Q: A leucine on one strand of the target, a Crinkler effector protein N-terminal domain-containing protein from Glomeromycetes, sits against a cluster of aromatic rings from a nanobody binder.

The target is: MSVVISGTPIALFCLVRESKAPFKITLGRDNDVSDFKKIIKNEKPNDFAKIDIDNIKLWKLNEPVSSENIEELREITLQDNENVTLLIETNDIVDYWTEDQTPLKKSIHVIVELPGK

The starting nanobody is: QVQLVESGGGLVQAGGSLRLSCAASGFTVSTYAMAWYRQAPGKEREWVAAINGKKGTTKYADSVKGRFTISRDNAKNTVYLQMNSLKPEDTAVYYCYVSIKRNYWGQGTQVTVSA

Folding the sequences together gives this model.
Amino acid sequence: MSVVISGTPIALFCLVRESKAPFKITLGRDNDVSDFKKIIKNEKPNDFAKIDIDNIKLWKLNEPVSSENIEELREITLQDNENVTLLIETNDIVDYWTEDQTPLKKSIHVIVELPGK
Amino acid sequence: QVQLVESGGGLVQAGGSLRLSCAASGFTVSTYAMAWYRQAPGKEREWVAAINGKKGTTKYADSVKGRFTISRDNAKNTVYLQMNSLKPEDTAVYYCYVSIKRNYWGQGTQVTVSA
């Protein structure tokens, strides 16, 4: 299932929870969070092969974490944490990263939470 | 001060219907996307439905498509979840959610579906 990229391009570095290997996702600011989840699954099909995409949670790091400090994210608490924002499926990417925002380079921007974790 | 107050939960037999309400204050529901989540005992909170603020478009988890409808009433500043053809596996505490610079959750409303 392919997703059409829509709007101003943006590159976001994602880290599956407790993973050590971030990955880059490129999409458009007019794409929505449902598109984002589909693109993630398409990029990492083996990692998500048996996972219902609706049960994946995407969390924006409100202050991106340097890729040199990924270990700080290993045990991050997502519930009731003001430093992360749970993405809502019907929002566009631009609702979280505006046209004027360039995501900080060499940083993790999104935590991917799998069911059961 | 953002507040979300859920209501409308209760006990219902399988096949029945309930309508949940999420009364919002401190913001206008047509400005921000809102979502319903649910959490069964011993399980993680899972997404159920969402409605976009400005566009009003809706999306649903596959497990509820065709049975649940999210909607809103801007005059009452309230978001609804109409739940039809309820099944025992829909039993959970249902939470309303919005993000406005930070995450806001309501206190939850219990839905129990008996066989």

What surrounds that leucine?

A: It is target Leu86, and the rings are the binder's Tyr37, Tyr97 and Trp105, numbered sequentially along the chain rather than by an antibody scheme. The target loop that follows presents Ile88, Thr90 and Asp92, and acidic Asp32 and Glu82 also face the binder. Every structure and binding outcome here is computed, with no affinity measurement behind it.

Q: What does changing the binder's threonine 58 to tyrosine do?

A: It is predicted to strengthen binding greatly, and this variant becomes the working design. Either side chain at this CDR2 position only grazes target Thr90. Binder Asn52 gains a hydrogen bond to target Asn91, so the benefit may be indirect.

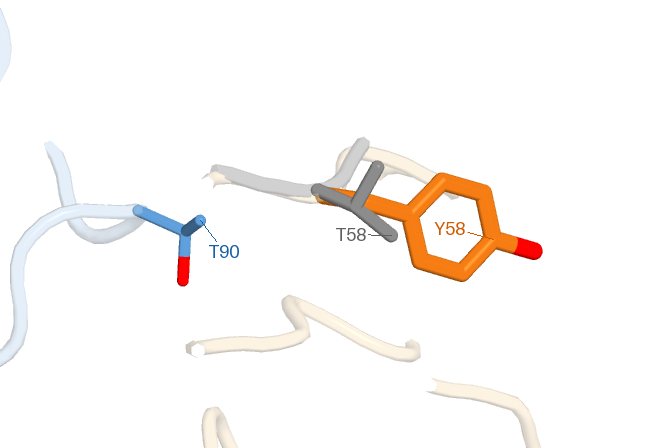
Threonine 58 to tyrosine, with the old side chain gray, the new one orange and target Thr90 blue. Throughout, dashed lines are the polar contacts of just the one model drawn; some don't hold up in repeat predictions, and the text doesn't count them.

Q: And isoleucine 51 to leucine, also in CDR2?

A: It scores about level with the working design and is not kept. Ile51 brushes target Thr90, whereas Leu51 hydrogen-bonds to it through the binder's backbone, with no evident benefit.

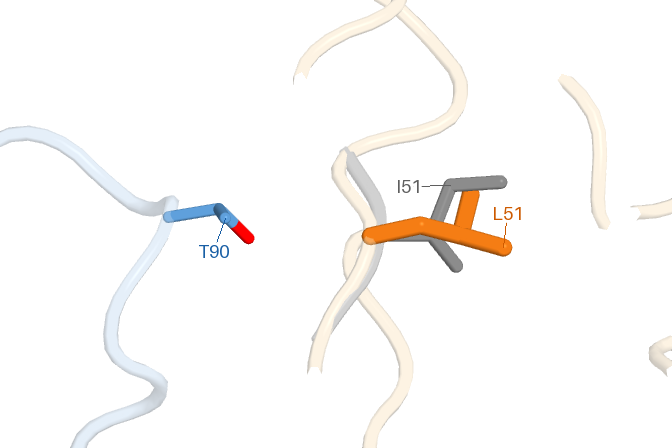
Isoleucine 51 to leucine, beside target Thr90.

Q: What about its neighbor, asparagine 52 to threonine?

A: That is expected to hurt badly. Asn52 rests against target Thr90 and hydrogen-bonds to its backbone and to Asn91. The variant cannot be placed reliably on the target, perhaps because the shorter, branched threonine cannot reach those partners.

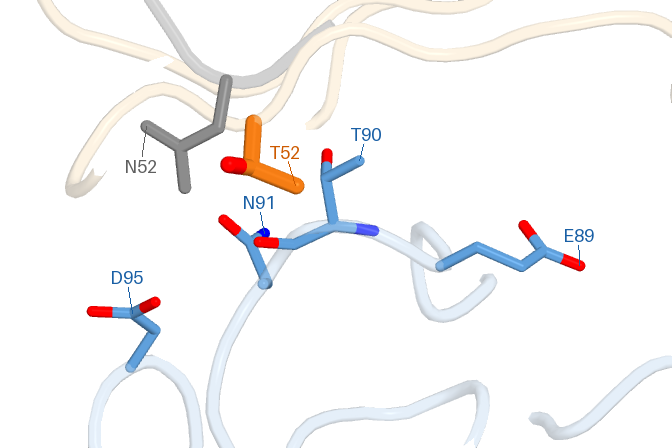
Asparagine 52 to threonine, overlaid on the earlier pose near target Glu89, Thr90 and Asn91.

Q: In CDR3, how does arginine 102 to glutamate fare?

A: It scores far below the working design. Arg102 lies against target Glu82 and forms a salt bridge with it. Glutamate puts two negative charges together, which probably turns attraction into repulsion.

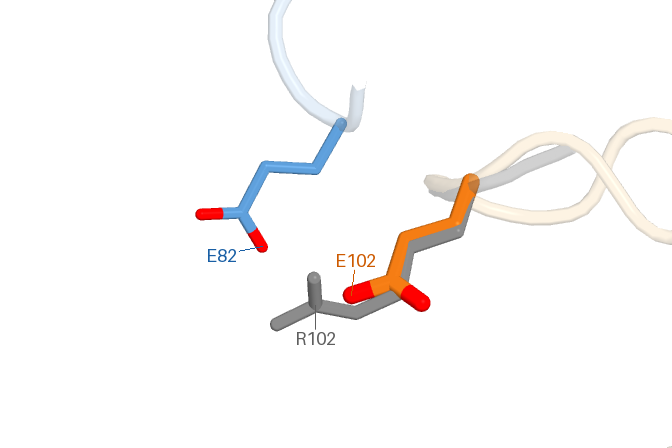
Arginine 102 to glutamate, facing target Glu82.

Q: What happens with tyrosine 97 to phenylalanine?

A: This is predicted to strengthen binding, and it joins the working design. The CDR3 ring still presses against target Leu86 and Ile88, but the hydrogen bond to the Leu86 backbone goes. Burying a hydroxyl among these hydrophobic side chains may cost more than that bond repays.

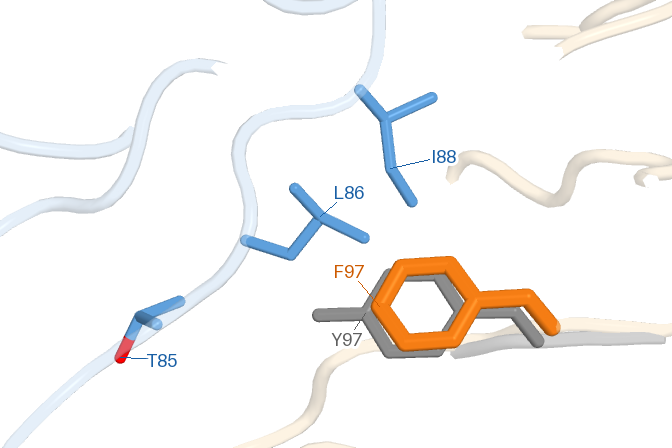
Tyrosine 97 to phenylalanine, with target Thr85, Leu86 and Ile88.

Q: And methionine 34 to valine, in CDR1?

A: Predicted binding hardly changes, so the working design keeps methionine. Met34 only skims target Ile88, and Val34 has no consistent target contact, so little is given up.

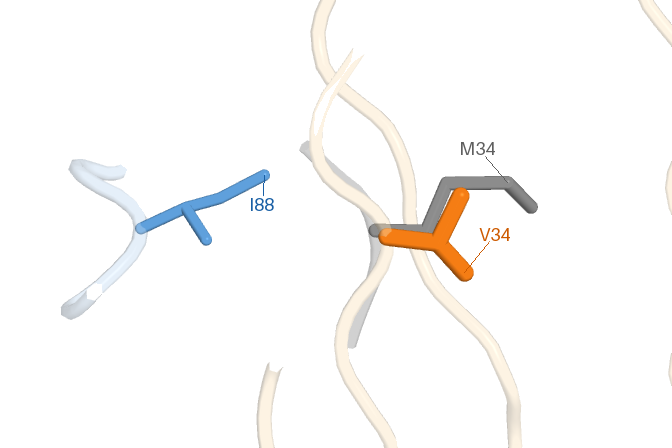
Methionine 34 to valine, near target Ile88.

Q: How about glycine 56 to aspartate together with phenylalanine 97 to tyrosine?

A: The pair scores about the same as the working design, and neither edit is kept. Tyr97 restores the hydrogen bond to the target's Leu86 backbone, while position 56 in CDR2 has no stable target contact either way. Aspartate might offset the return of tyrosine, but the contacts do not show how.

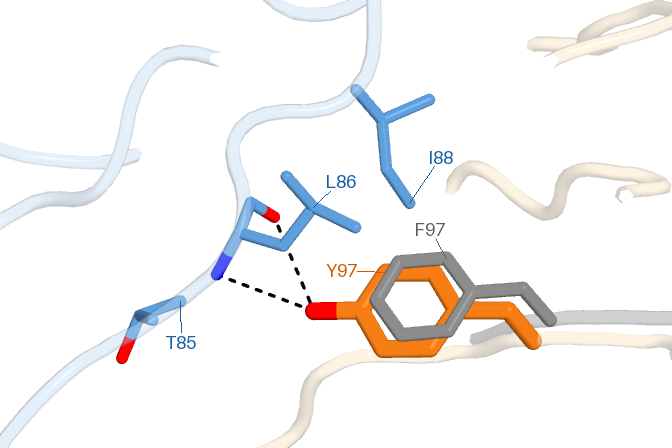
Phenylalanine 97 to tyrosine, with target Thr85, Leu86 and Ile88.

Q: And alanine 50 to glutamine, again with phenylalanine 97 to tyrosine?

A: Together they are predicted to weaken binding sharply. Ala50 in CDR2 sits against target Thr90, and the variant has no dependable bound arrangement. Since other variants accommodate Tyr97, the likelier cause is glutamine crowding a space suited to a methyl group.

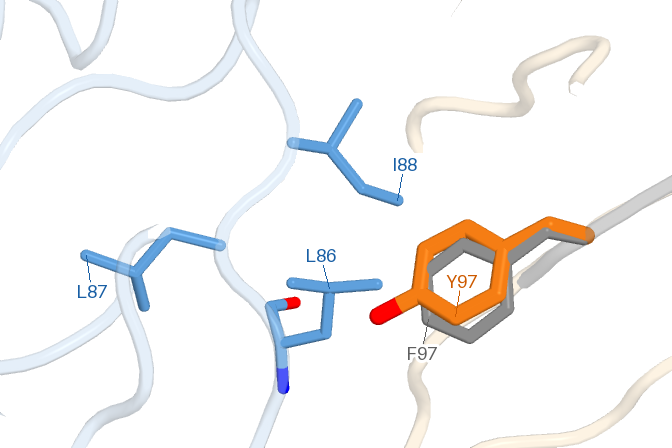
Phenylalanine 97 to tyrosine, overlaid on the earlier pose beside target Leu86, Leu87 and Ile88.

Q: What does isoleucine 100 to valine do?

A: It is expected neither to help nor to hurt, and Ile100 stays. Neither side chain at this CDR3 position steadily engages the target, which may be why trimming a carbon matters so little.

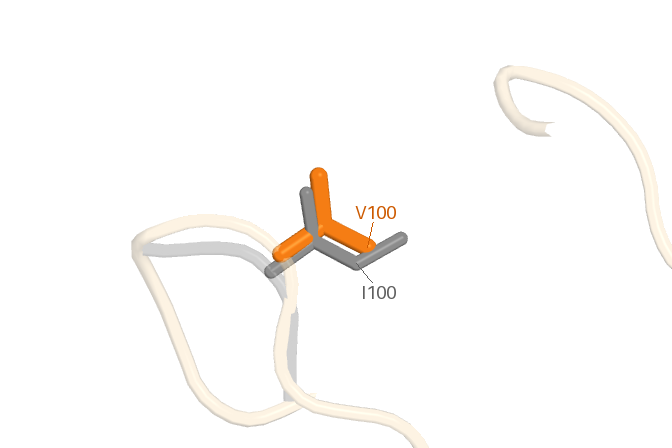
Isoleucine 100 to valine, with no target residue close enough to draw.

Q: And serine 99 to tyrosine, next door?

A: That variant scores far below the working design. Ser99 lightly touches target Thr85, Leu86 and Ile88, and with tyrosine the binder's placement becomes uncertain. A bulky ring plausibly cannot fit so near the center of the interface.

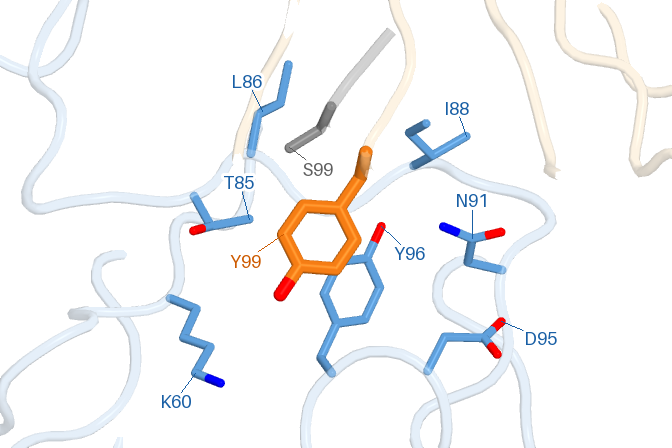
Serine 99 to tyrosine, among target residues including Thr85, Leu86 and Ile88.

Q: What about valine 98 to tryptophan, in the same loop?

A: It is expected to hurt. Both residues merely graze target Ile88, but contacts shift elsewhere. Binder Ala33 picks up target Thr90 and Asn91, and binder Lys54 forms a salt bridge with target Asp95. Meanwhile, the hydrogen bonds from binder Trp47 to target Glu89 and from binder Asn52 to target Asn91 disappear, as does Arg102's packing against target Glu82. The large ring may shift the fit at a net cost.

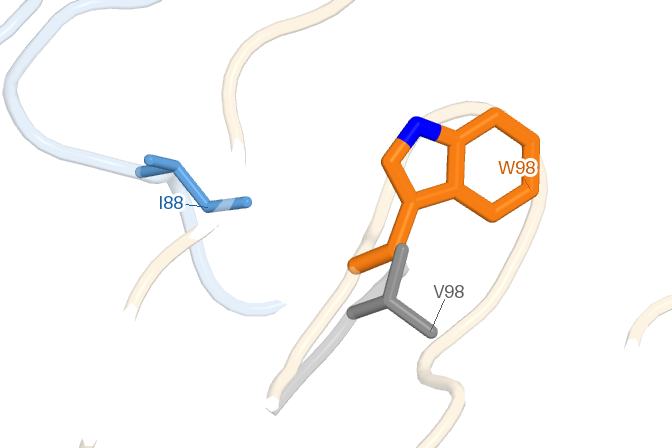
Valine 98 to tryptophan, near target Ile88.

Q: What if methionine 34 to valine is combined with tyrosine 58 to threonine?

A: The pair scores above the working design, and both edits are carried forward alongside Phe97. Position 34 gives up its faint contact with target Ile88, and position 58 still skims Thr90. Binder Asn52 loses its packing against target Thr90 and its bond to Asn91. These contacts do not explain the gain. Val34 alone is neutral and Tyr58 helps the starting design, so their effects appear to depend on the surrounding sequence.

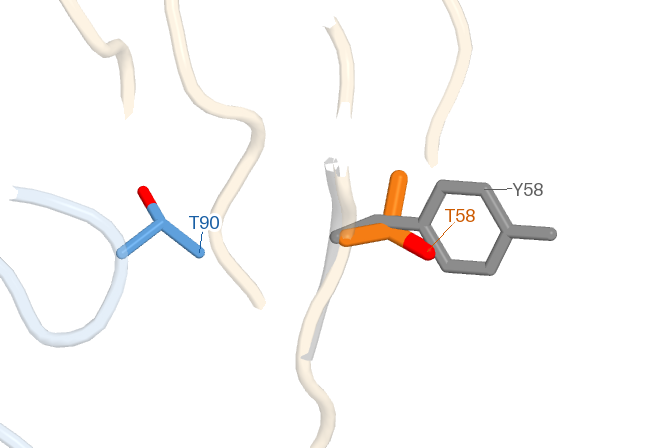
Tyrosine 58 to threonine, beside target Thr90.

Q: How does lysine 59 to serine compare?

A: It is predicted to weaken binding greatly. Lys59 in CDR2 forms a salt bridge with target Asp32 and lies along Ser34 and Thr90. The variant has no reliable placement, probably because serine offers neither the charge nor the reach.

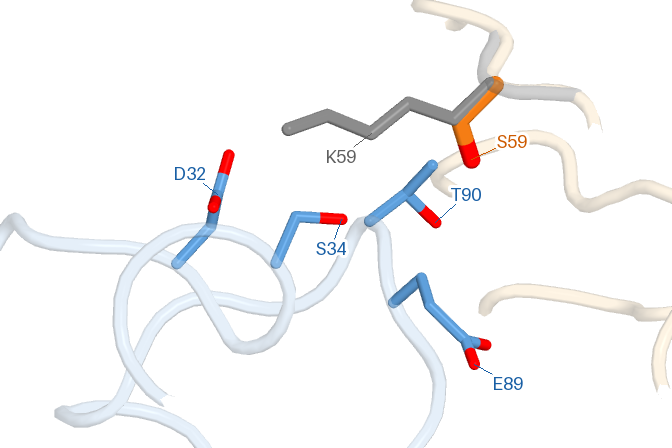
Lysine 59 to serine, overlaid on the earlier pose near target Asp32, Ser34 and Thr90.

Q: And phenylalanine 97 to asparagine?

A: This scores far below the working design. Phe97 covers target Leu86 and Ile88, whereas the variant's bound position is unclear. A small polar amide is presumably a poor partner for those hydrocarbon side chains.

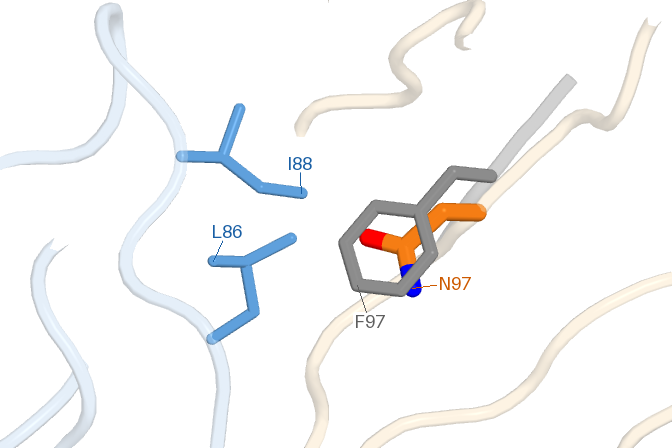
Phenylalanine 97 to asparagine, with target Leu86 and Ile88.

Q: What about phenylalanine 97 to serine?

A: It too is expected to hurt severely, and no trustworthy complex emerges. Serine is smaller still and likely cannot replace the ring's broad contact with target Leu86 and Ile88.

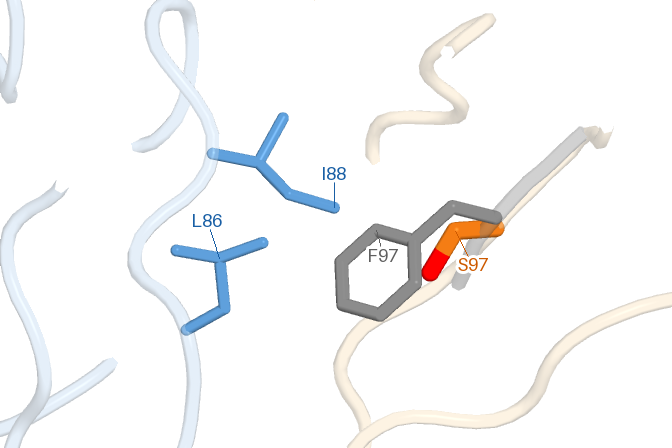
Phenylalanine 97 to serine, with target Leu86 and Ile88.

Q: What comes of lysine 59 to tyrosine?

A: Predicted binding is much weaker. The charge that pairs with target Asp32 is gone, and the model cannot settle where the binder sits. With both a small and a large neutral replacement faring poorly, lysine's positive charge on a flexible chain seems to be what matters.

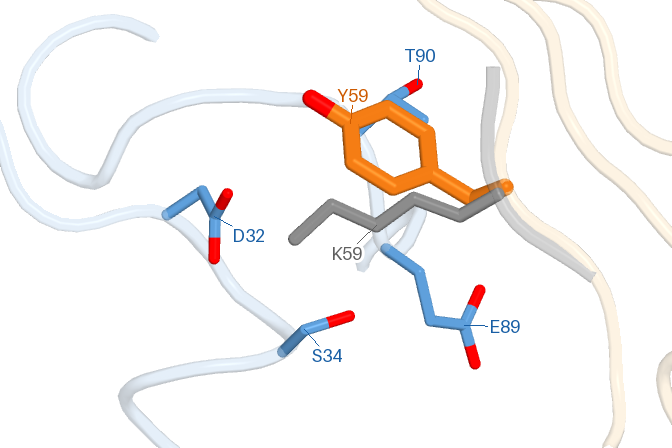
Lysine 59 to tyrosine, overlaid on the earlier pose near target Asp32, Ser34 and Thr90.

Q: And phenylalanine 97 to aspartate?

A: It scores far below the working design. Asp97 only brushes target Leu86 and Ile88. Binder Ala35, Glu44 and Lys101 gain contacts with target Ile88, Pro115 and Thr85, respectively. However, binder Ala33 loses its packing against Ile88, and Trp47 and Asn103 lose hydrogen bonds to target Glu89 and the Val84 backbone. As with asparagine and serine, lost hydrophobic contact is the likely problem, perhaps compounded by burying a charge.

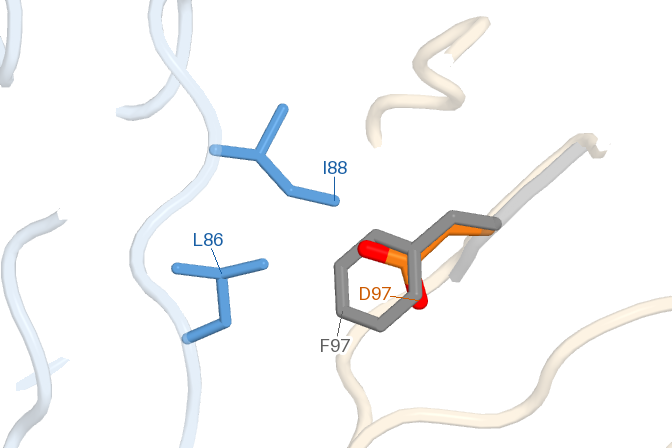
Phenylalanine 97 to aspartate, with target Leu86 and Ile88.

Q: How does asparagine 52 to glutamine do?

A: It is predicted to weaken binding by a wide margin. Gln52 still hydrogen-bonds to the backbone of target Thr90 and adds packing against that residue, but the bond from the binder's own backbone to Thr90 is lost. Together with the threonine variant, this suggests the position needs asparagine's particular length and shape.

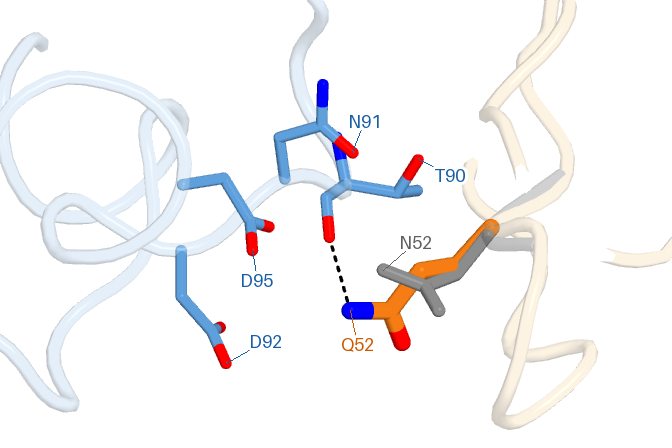
Asparagine 52 to glutamine, near target Thr90, Asn91, Asp92 and Asp95.

Q: And lysine 55 to tyrosine?

A: That is expected to hurt, though less than replacing Lys59. Lys55 in CDR2 forms a salt bridge with target Asp92, which neutral tyrosine only grazes. The lost charge pairing probably explains the drop.

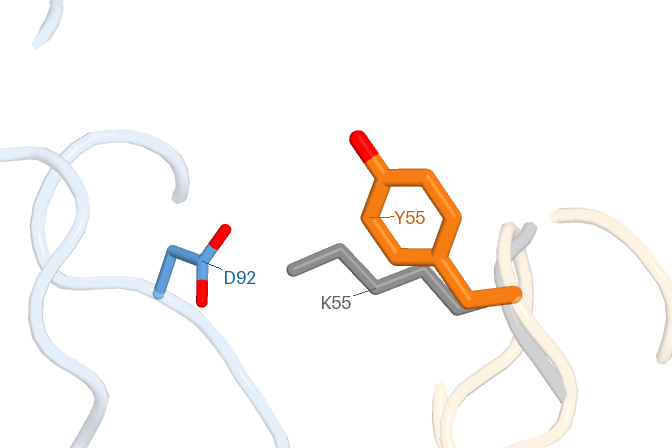
Lysine 55 to tyrosine, beside target Asp92.

Q: Which design comes out best overall?

A: It is the one that differs from the start by methionine 34 to valine and tyrosine 97 to phenylalanine, with threonine back at 58. It scores far above the starting nanobody, and its interface is predicted with confidence.

Its sequence is: QVQLVESGGGLVQAGGSLRLSCAASGFTVSTYAVAWYRQAPGKEREWVAAINGKKGTTKYADSVKGRFTISRDNAKNTVYLQMNSLKPEDTAVYYCFVSIKRNYWGQGTQVTVSA

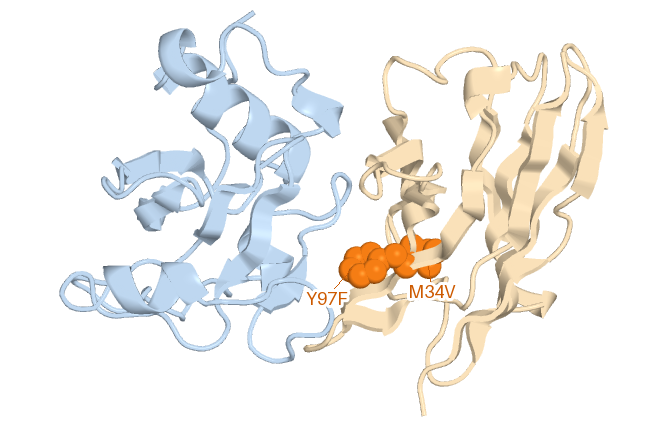
The whole final complex, with the target pale blue, the binder pale orange and the side chains that differ from the start as orange spheres.

Q: So what does this target want from a binder?

A: The predictions favor a hydrophobic ring at binder position 97, preferably phenylalanine, against target Leu86 and Ile88. Framework Tyr37 and Trp105 share that patch, though no variant tests them. Around it, they favor long, positive side chains facing target acids: Lys59 with Asp32, Arg102 with Glu82, and Lys55 with Asp92. Asparagine at 52 suits target Thr90, and small residues appear to fit best at 50 and 99.

The predictions disfavor small polar or charged residues at 97, neutralizing or reversing those positive charges, reshaping Asn52, and adding bulk at 98, 99 or probably 50. Conservative edits at 51 and 100 matter little, while positions 34 and 58 are best judged in combination.